# Interface edits in a minibinder against a Chloroflexota nucleotidyltransferase domain protein

The binder covers a mostly helical surface on a polymerase beta nucleotidyltransferase domain-containing protein from Chloroflexota. Nonpolar side chains lie beside acidic ones along this surface, which extends onto a neighbouring strand and loop.

Target sequence: MYLLRHEPSPRYTWFIMEQQNDVRVEREQRAAEIIARLKACVPKVLAEYPVEIAYVYGSVARATPLPSSDVDIALVLTESPLPYERLMLELDIQAALEDSCSLSNFDVRAINQAPLMVQGPIVQEGRLLYERDKDRRVAFEVLTRKKYFDYLPTAERMQRAFLNHIRRKGLSSGQSEDRDVHLEQHADLPE

Starting minibinder, 92 residues: MSRRPRRPLSPYERRALRLMARALGLSPEKVEALERALEVLAAAYPGAYEAVVDRVIANADDVDPAFVRRALRKLGKAGPPDVRAAMEEILR

Modelled complex:
Amino acid sequence: MYLLRHEPSPRYTWFIMEQQNDVRVEREQRAAEIIARLKACVPKVLAEYPVEIAYVYGSVARATPLPSSDVDIALVLTESPLPYERLMLELDIQAALEDSCSLSNFDVRAINQAPLMVQGPIVQEGRLLYERDKDRRVAFEVLTRKKYFDYLPTAERMQRAFLNHIRRKGLSSGQSEDRDVHLEQHADLPE
Amino acid sequence: MSRRPRRPLSPYERRALRLMARALGLSPEKVEALERALEVLAAAYPGAYEAVVDRVIANADDVDPAFVRRALRKLGKAGPPDVRAAMEEILR
């Protein structure tokens, strides 16, 4: 079988792979520099606010930040304030972090009332920047992981049932005996 | 943006718009774009929008441009992709 339109040389293939490695290394180095800076500046700022825990998450935590990427910071506050107070606190902390860390494009988000699908990945993939009390941080992470893993099997069953339903609905309607997970609306919006 | 639900801004909200526009030094075209973006946000996401408006009015004598930029960027990210894109262009 001949591929008439495809004749890359091994040198061309290696060049493309080398360029992809260079980009990956740059992003990893950028992430490491950002995380190191955050670890140096974030704790002293957050000590002045009602913050229990803070993580960096998103592209920085995954070591894939672009130069224009946000620096995503998740907060667990000591108390869950009313939505307006939460927004103002997030903006005040964002301003303080931008000043102290000499970084821009912070995106600060309190996650006390966020859905499990938001909290879970942050606990799993995020990098710890600040904790007021280690025992409370450990308790939060243990409880959140437990709830998140219990939720995941149900969400996977619901996803499988939905895909099977779509396949059957293309020809006729059908039913699944799997326990349906009622997808709850998850507000990614502040309010 | 022209196809999304919008509501006109109140006189109180228009005062906040003018204060924000002055603090940022926005061109007339950017002021108009900001008004359209805020009308969408006011219709769809009134809680966060109202908090920003209240804060701007509370500090009317000395509106901080850095606060306005942070607040508008955060509101844009909460909104639809076209509002986010418009807000990024306004704040450029």
């Amino acid at each position: 079988m001949y591929l008439l339109r495809h004749e890359p040389s091994p040198r061309y293939t290696w060049f493309i792979m080398e360029q992809q490695n260079d980009v990956r290394v740059e992003r990893e180095q950028r992430a490491a520099e950002i995380i190191a800076r955050l670890k140096a500046c974030v704790p002293k700022v957050l000590a002045e606010y009602p913050v229990e825990i803070a993580y960096v998450y998103g592209s920085v935590a995954r070591a894939t930040p672009l130069p224009s990427s946000d620096v995503d910071i998740a907060l667990v506050l000591t108390e869950s304030p009313l939505p307006y107070e939460r927004l103002m606190l997030e903006l005040d902390i964002q301003a303080a972090l931008e000043d102290s860390c000499s970084l821009s494009n912070f995106d600060v988000r309190a996650i006390n009332q966020a859905p499990l699908m938001v909290q879970g990945p942050i606990v799993q993939e995020g990098r710890l920047l600040y904790e007021r009390d280690k025992d409370r941080r450990v308790a939060f992470e243990v409880l959140t992981r437990k709830k998140y893993f219990d939720y995941l099997p149900t969400a996977e069953r619901m996803q499988r049932a939905f895909l099977n339903h779509i396949r059957r609905k293309g020809l006729s309607s059908g039913q699944s005996e799997d326990r349906d997970v009622h997808l709850e609306q998850h507000a990614d919006l502040p309010e | 943006m022209s196809r999304r639900p919008r509501r006109p801004l109140s006189p109180y909200e228009r005062r906040a718009l003018r204060l924000m526009a002055r603090a940022l030094g926005l061109s007339p075209e950017k002021v108009e774009a900001l008004e359209r973006a805020l009308e969408v946000l006011a219709a769809a996401y009134p809680g966060a929008y109202e908090a920003v408006v209240d804060r701007v009015i509370a500090n009317a004598d000395d509106v901080d441009p850095a606060f306005v930029r942070r607040a508008l960027r955060k509101l844009g990210k909460a909104g639809p992709p076209d509002v986010r894109a418009a807000m990024e262009e306004i704040l450029r």

All structures here are computed models, and the binding outcomes are predictions drawn from them rather than measurements. Each step edits the incumbent, the best binder so far, and is compared with it.

## 1. A42R

A42R replaces binder Ala42, a helix 2 residue with no consistent target contact. Following this edit, the binder is predicted to bind about as tightly as the incumbent. Arg42 also finds no partner, which probably explains the indifference, and the edit is not kept.

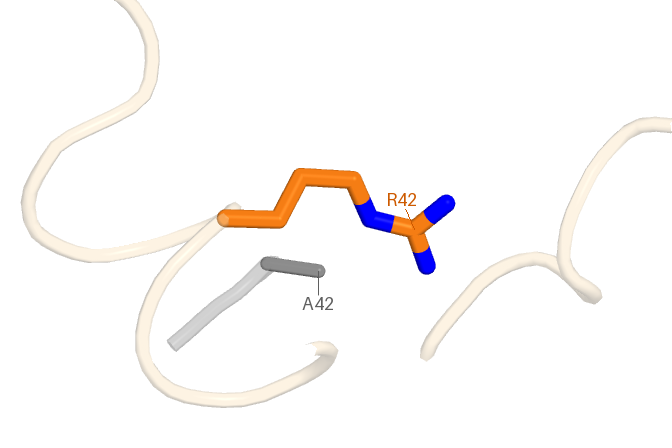
A42R, with the old side chain gray and the new one orange; target residues, blue in close-ups, are too distant to be drawn here. Dashes in these pictures mark polar contacts in a single prediction; the description keeps to bonds found in a majority of the models.

## 2. E50F

E50F puts an aromatic ring in place of binder Glu50, which lies in helix 3 without steadily engaging the target. Predicted binding by the variant resembles that of the incumbent. Phe50 forms no lasting contact either. Binder Phe67 now meets target Met88, to no evident benefit, and Glu50 stays.

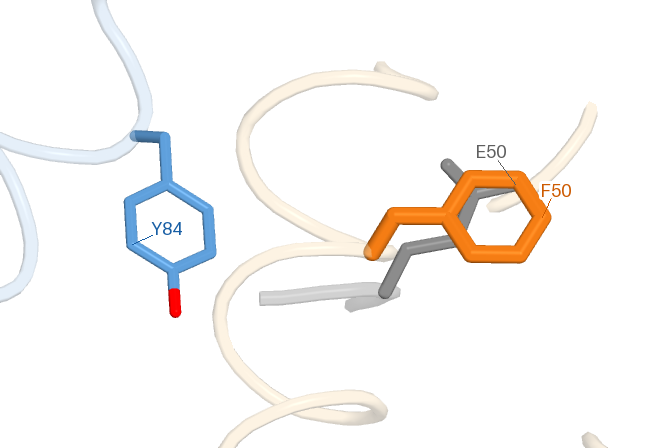
E50F beside target Tyr84.

## 3. R70F

R70F removes binder Arg70 in helix 4, which rests against target Gln94, Ala95 and Glu98 and forms a salt bridge with the last. The edit is expected to lower affinity. The variant cannot be placed reliably on the target and is dropped. A neutral ring cannot replace the charge pair, a likely cause of the loss.

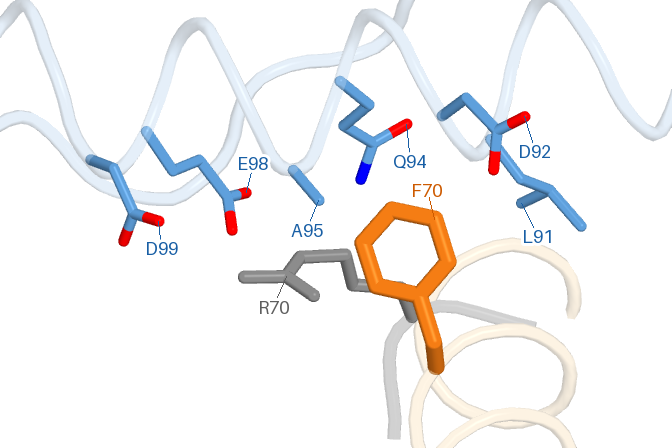
R70F with target Leu91, Asp92, Gln94, Ala95, Glu98 and Asp99.

## 4. V52W

V52W enlarges binder Val52, a helix 3 residue that grazes target Leu87 and Met88. Following this edit, the binder is predicted to bind less tightly. No dependable model of the complex emerges. The bulky indole may crowd the interface or the binder's own helices, and Val52 is retained.

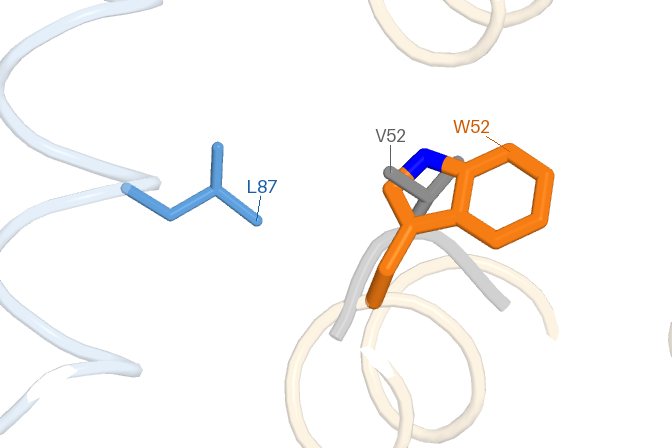
V52W near target Leu87.

## 5. A48E/D62N

A48E/D62N changes binder Ala48 in helix 3, which brushes target Tyr84, Leu87 and Pro190, and binder Asp62, a loop residue without a steady target partner. Predicted binding surpasses that of the incumbent, and both edits carry forward.

Glu48 lies against target Pro83 and Leu87 and forms a salt bridge with target Arg86, while Asn62 remains unengaged. Glutamate plausibly suits this spot because its methylene groups cover nonpolar surface as its carboxylate reaches a positive charge. The pairing, however, leaves each edit's share unresolved.

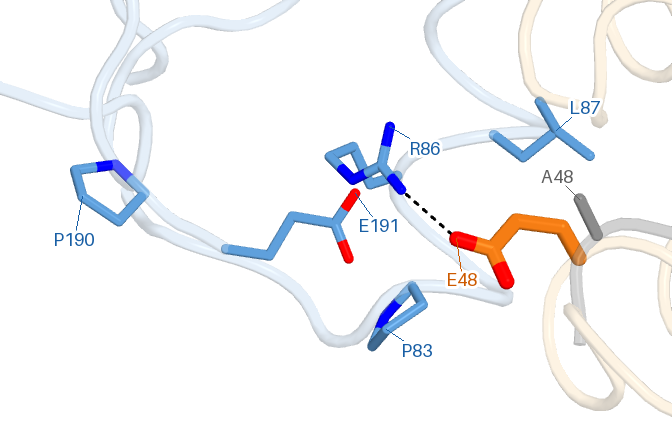
A48E with target Pro83, Arg86, Leu87, Pro190 and Glu191.

## 6. E50V/R70L

E50V/R70L replaces binder Glu50, now in marginal contact with target Tyr84, and binder Arg70, which meets target Gln94 and Ala95 and pairs with Glu98. Together the edits are expected to lower affinity sharply, and neither is kept. The bound arrangement is uncertain. Loss of the salt bridge would fit step 3, although valine, a poor helix former, may also contribute.

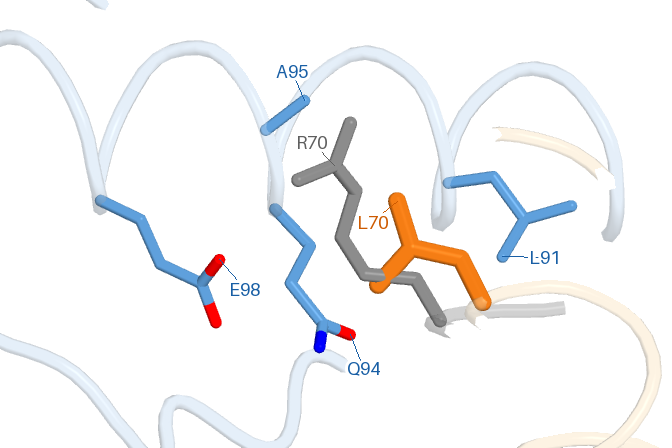
R70L with target Leu91, Gln94, Ala95 and Glu98.

## 7. E48Y

E48Y exchanges binder Glu48, which contacts target Pro83, Arg86 and Leu87, for tyrosine. Following this edit, the binder is predicted to hold the target less tightly. Tyr48 keeps only the Leu87 contact, suggesting that a larger ring cannot make up for the Arg86 salt bridge and the fit against Pro83. Glu48 stays.

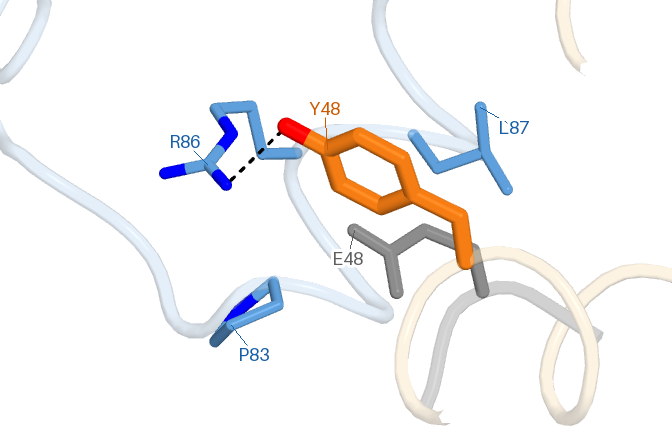
E48Y with target Pro83, Arg86 and Leu87.

## 8. G47A

G47A adds a methyl group to binder Gly47, which only skims target Tyr84 from helix 3. Predicted binding far surpasses that of the incumbent, and the variant takes its place.

Ala47 nestles against target Pro83 and Tyr84. In helix 4, binder Arg70 gains contact with target Leu91, and binder Arg73 forms a salt bridge with target Asp70. The methyl probably fills a small gap, and alanine's greater helix propensity may also steady the binding face.

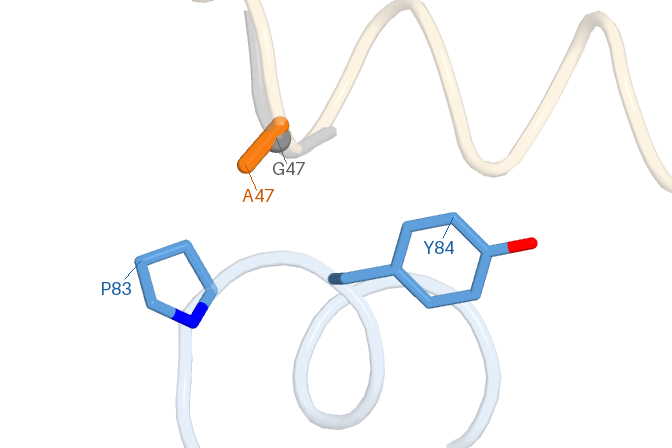
G47A with target Pro83 and Tyr84, the old binder superimposed on the new pose.

## 9. E48V/R73N

E48V/R73N alters binder Glu48, which lies against target Pro83 and Leu87 and pairs with Arg86, and binder Arg73, the partner of target Asp70. The edits are expected to lower affinity greatly and are discarded. The model gives no trustworthy placement. Removing a salt bridge from each contacting helix is a plausible cause, but the two effects cannot be separated.

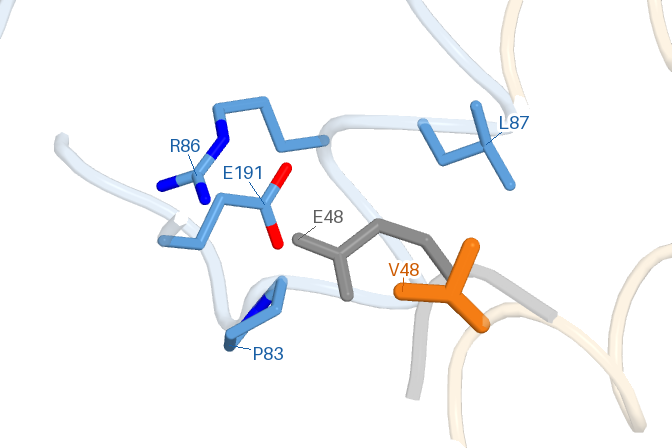
E48V with target Pro83, Arg86, Leu87 and Glu191.

## 10. R70Q/L75V

R70Q/L75V shortens two binder side chains in helix 4: Arg70, which spans target Leu91, Gln94 and Ala95 to pair with Glu98, and Leu75, which just reaches target Leu87. Following these edits, the binder is predicted to bind far less tightly, so the incumbent stands. The new contacts are unresolved. Glutamine lacks the charge for a salt bridge and valine may loosen the helix, so either could be responsible.

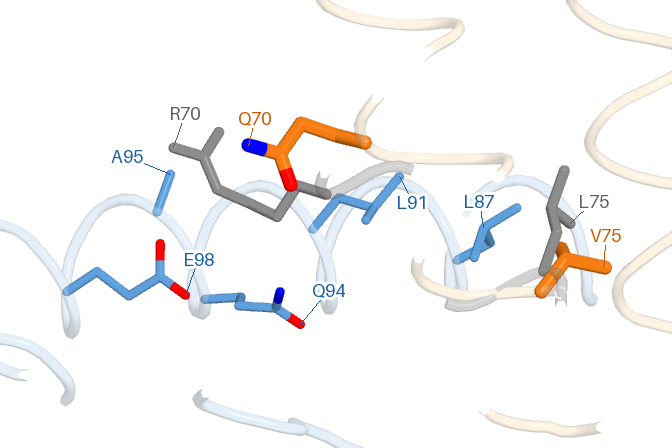
R70Q/L75V with target Leu87, Leu91, Gln94, Ala95 and Glu98.

## 11. A51W

A51W replaces binder Ala51, seated in helix 3 against target Tyr84 and Met88. Predicted binding trails that of the incumbent by a wide margin, and the edit is rejected. No well-defined complex results. The helices probably approach too closely here to admit an indole where a methyl fits.

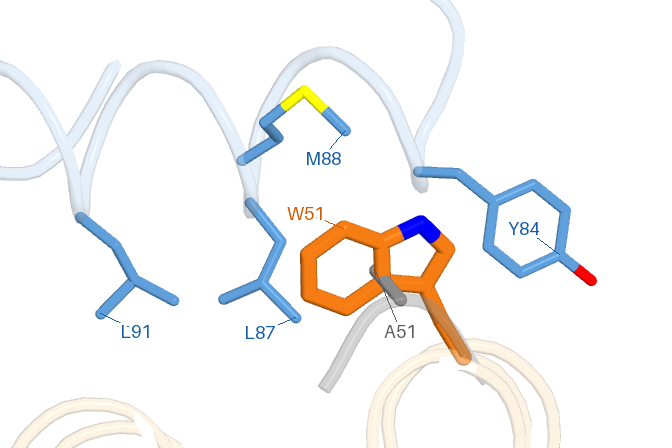
A51W with target Tyr84, Leu87, Met88 and Leu91.

## 12. A78M

A78M lengthens binder Ala78, a helix 4 residue lacking any persistent target contact. The edit is expected to raise affinity and joins the incumbent. Met78 makes only glancing contact with target Leu87. Its flexible nonpolar chain may help cover the edge of the hydrophobic patch, though so light a touch does not fully explain the gain.

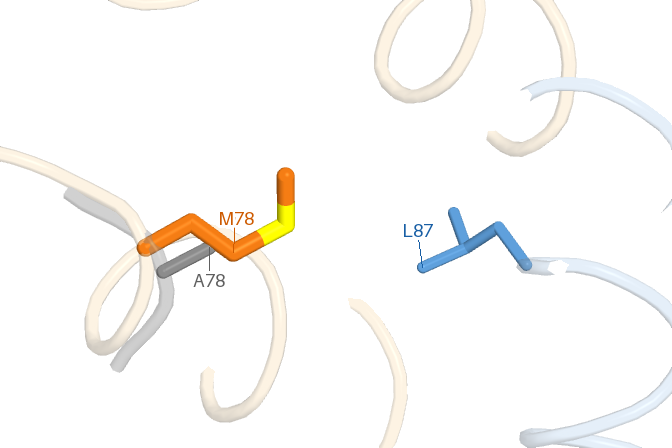
A78M near target Leu87.

## 13. R70I

R70I substitutes isoleucine for binder Arg70, which runs along target Leu91, Gln94, Ala95 and its charge partner Glu98. Following this edit, weaker binding is predicted, and arginine is retained.

Ile70 merely grazes target Leu91, Gln94 and Glu98. Binder Ala51 gains contact with target Leu87, but binder Lys74 loses its salt bridge to target Asp107. Isoleucine appears to lack both the reach and the charge suited to this site.

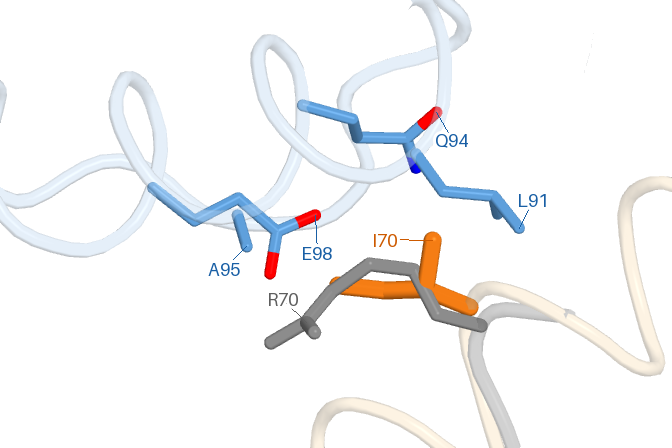
R70I with target Leu91, Gln94, Ala95 and Glu98.

## 14. D54Y/R73Y

D54Y/R73Y replaces binder Asp54 in helix 3, which leans on and hydrogen-bonds to target Tyr84, and binder Arg73, which pairs with target Asp70. Predicted binding falls far behind that of the incumbent, and neither edit is kept.

Tyr54 scarcely reaches target Tyr84, while Tyr73 sits against target Asp70 with a hydrogen bond in place of the salt bridge. Binder Glu50 and Arg55 also lose their packing against target Tyr84 and Met88, respectively. A poorer seat for helix 3 and the missing charge pair may both matter.

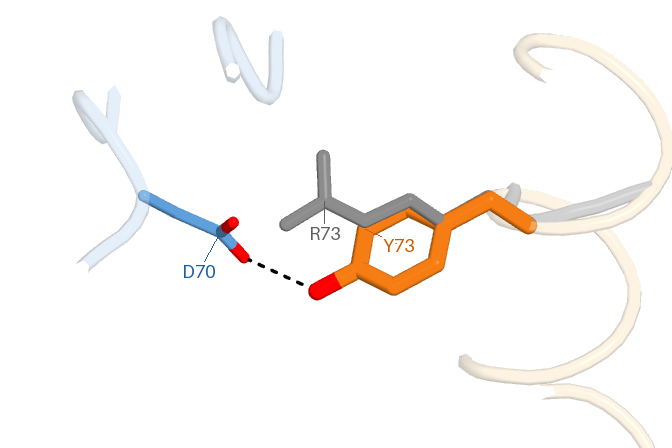
R73Y with target Asp70, the old binder superimposed on the new pose.

## 15. R70Y

R70Y places tyrosine at binder Arg70, which contacts target Leu91, Gln94 and Ala95 and forms the salt bridge with Glu98. The edit is expected to lower affinity steeply and is set aside. The variant's position on the target is uncertain. As with the other neutral replacements here, the likely deficit is a positive charge on a long, flexible chain.

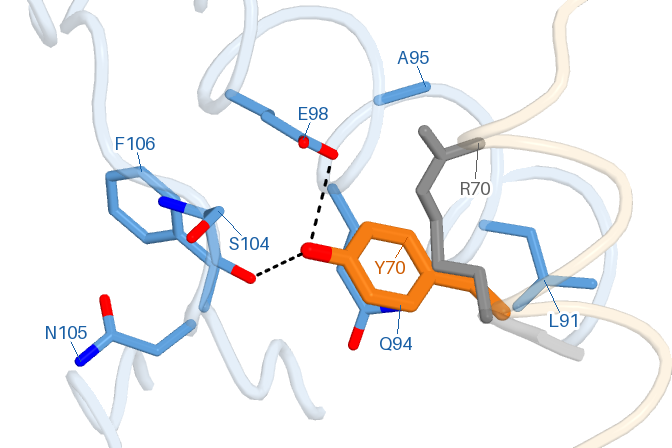
R70Y with target Leu91, Gln94, Ala95, Glu98, Ser104, Asn105 and Phe106.

## 16. M78V

M78V shortens binder Met78, which lightly contacts target Leu87. Following this edit, the binder is predicted to bind less tightly, so Met78 remains. Val78 also brushes that leucine, and binder Lys77 gains packing against target Asp107, so the contacts do not explain the decline. Methionine's length may be what favors it over both alanine and valine.

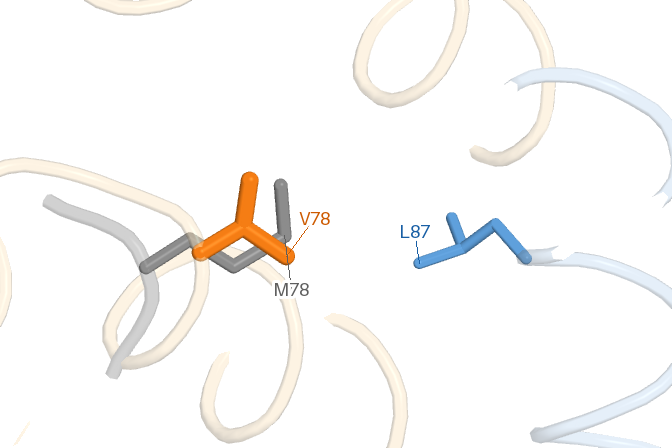
M78V near target Leu87.

## The resulting design and the target's preferences

The best design overall is the step 12 variant, which carries G47A/A48E/D62N/A78M. It is predicted to bind far more tightly than the start, and its interface is modelled with confidence.

Final sequence: MSRRPRRPLSPYERRALRLMARALGLSPEKVEALERALEVLAAAYPAEYEAVVDRVIANADNVDPAFVRRALRKLGKMGPPDVRAAMEEILR

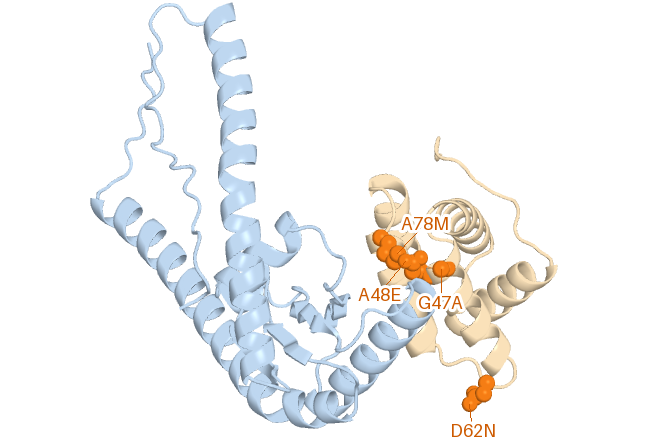
The whole final complex, with the target pale blue, the binder pale orange and side chains that differ from the start as orange spheres.

In binder helix 3, the predictions favor a close fit to the patch formed by target Pro83, Tyr84, Leu87 and Met88. Alanine suits binder positions 47 and 51, and glutamate at 48 combines nonpolar contact with a salt bridge to target Arg86. The modelled interface also uses binder Asp54 to hydrogen-bond to target Tyr84 and binder Arg55 to pair with target Asp92.

In helix 4, the predictions favor long, positive side chains facing the target's acids, most clearly binder Arg70 opposite target Glu98. Binder Arg73, Lys74 and Lys77 together engage target Asp70, Glu90 and Asp107, although no step isolates their contributions. Methionine is the preferred residue of those tried at binder position 78.

The predictions argue against glycine at binder position 47, tryptophan at 51 or 52, tyrosines at 54 and 73 together, and neutral replacements for binder Glu48 or Arg70.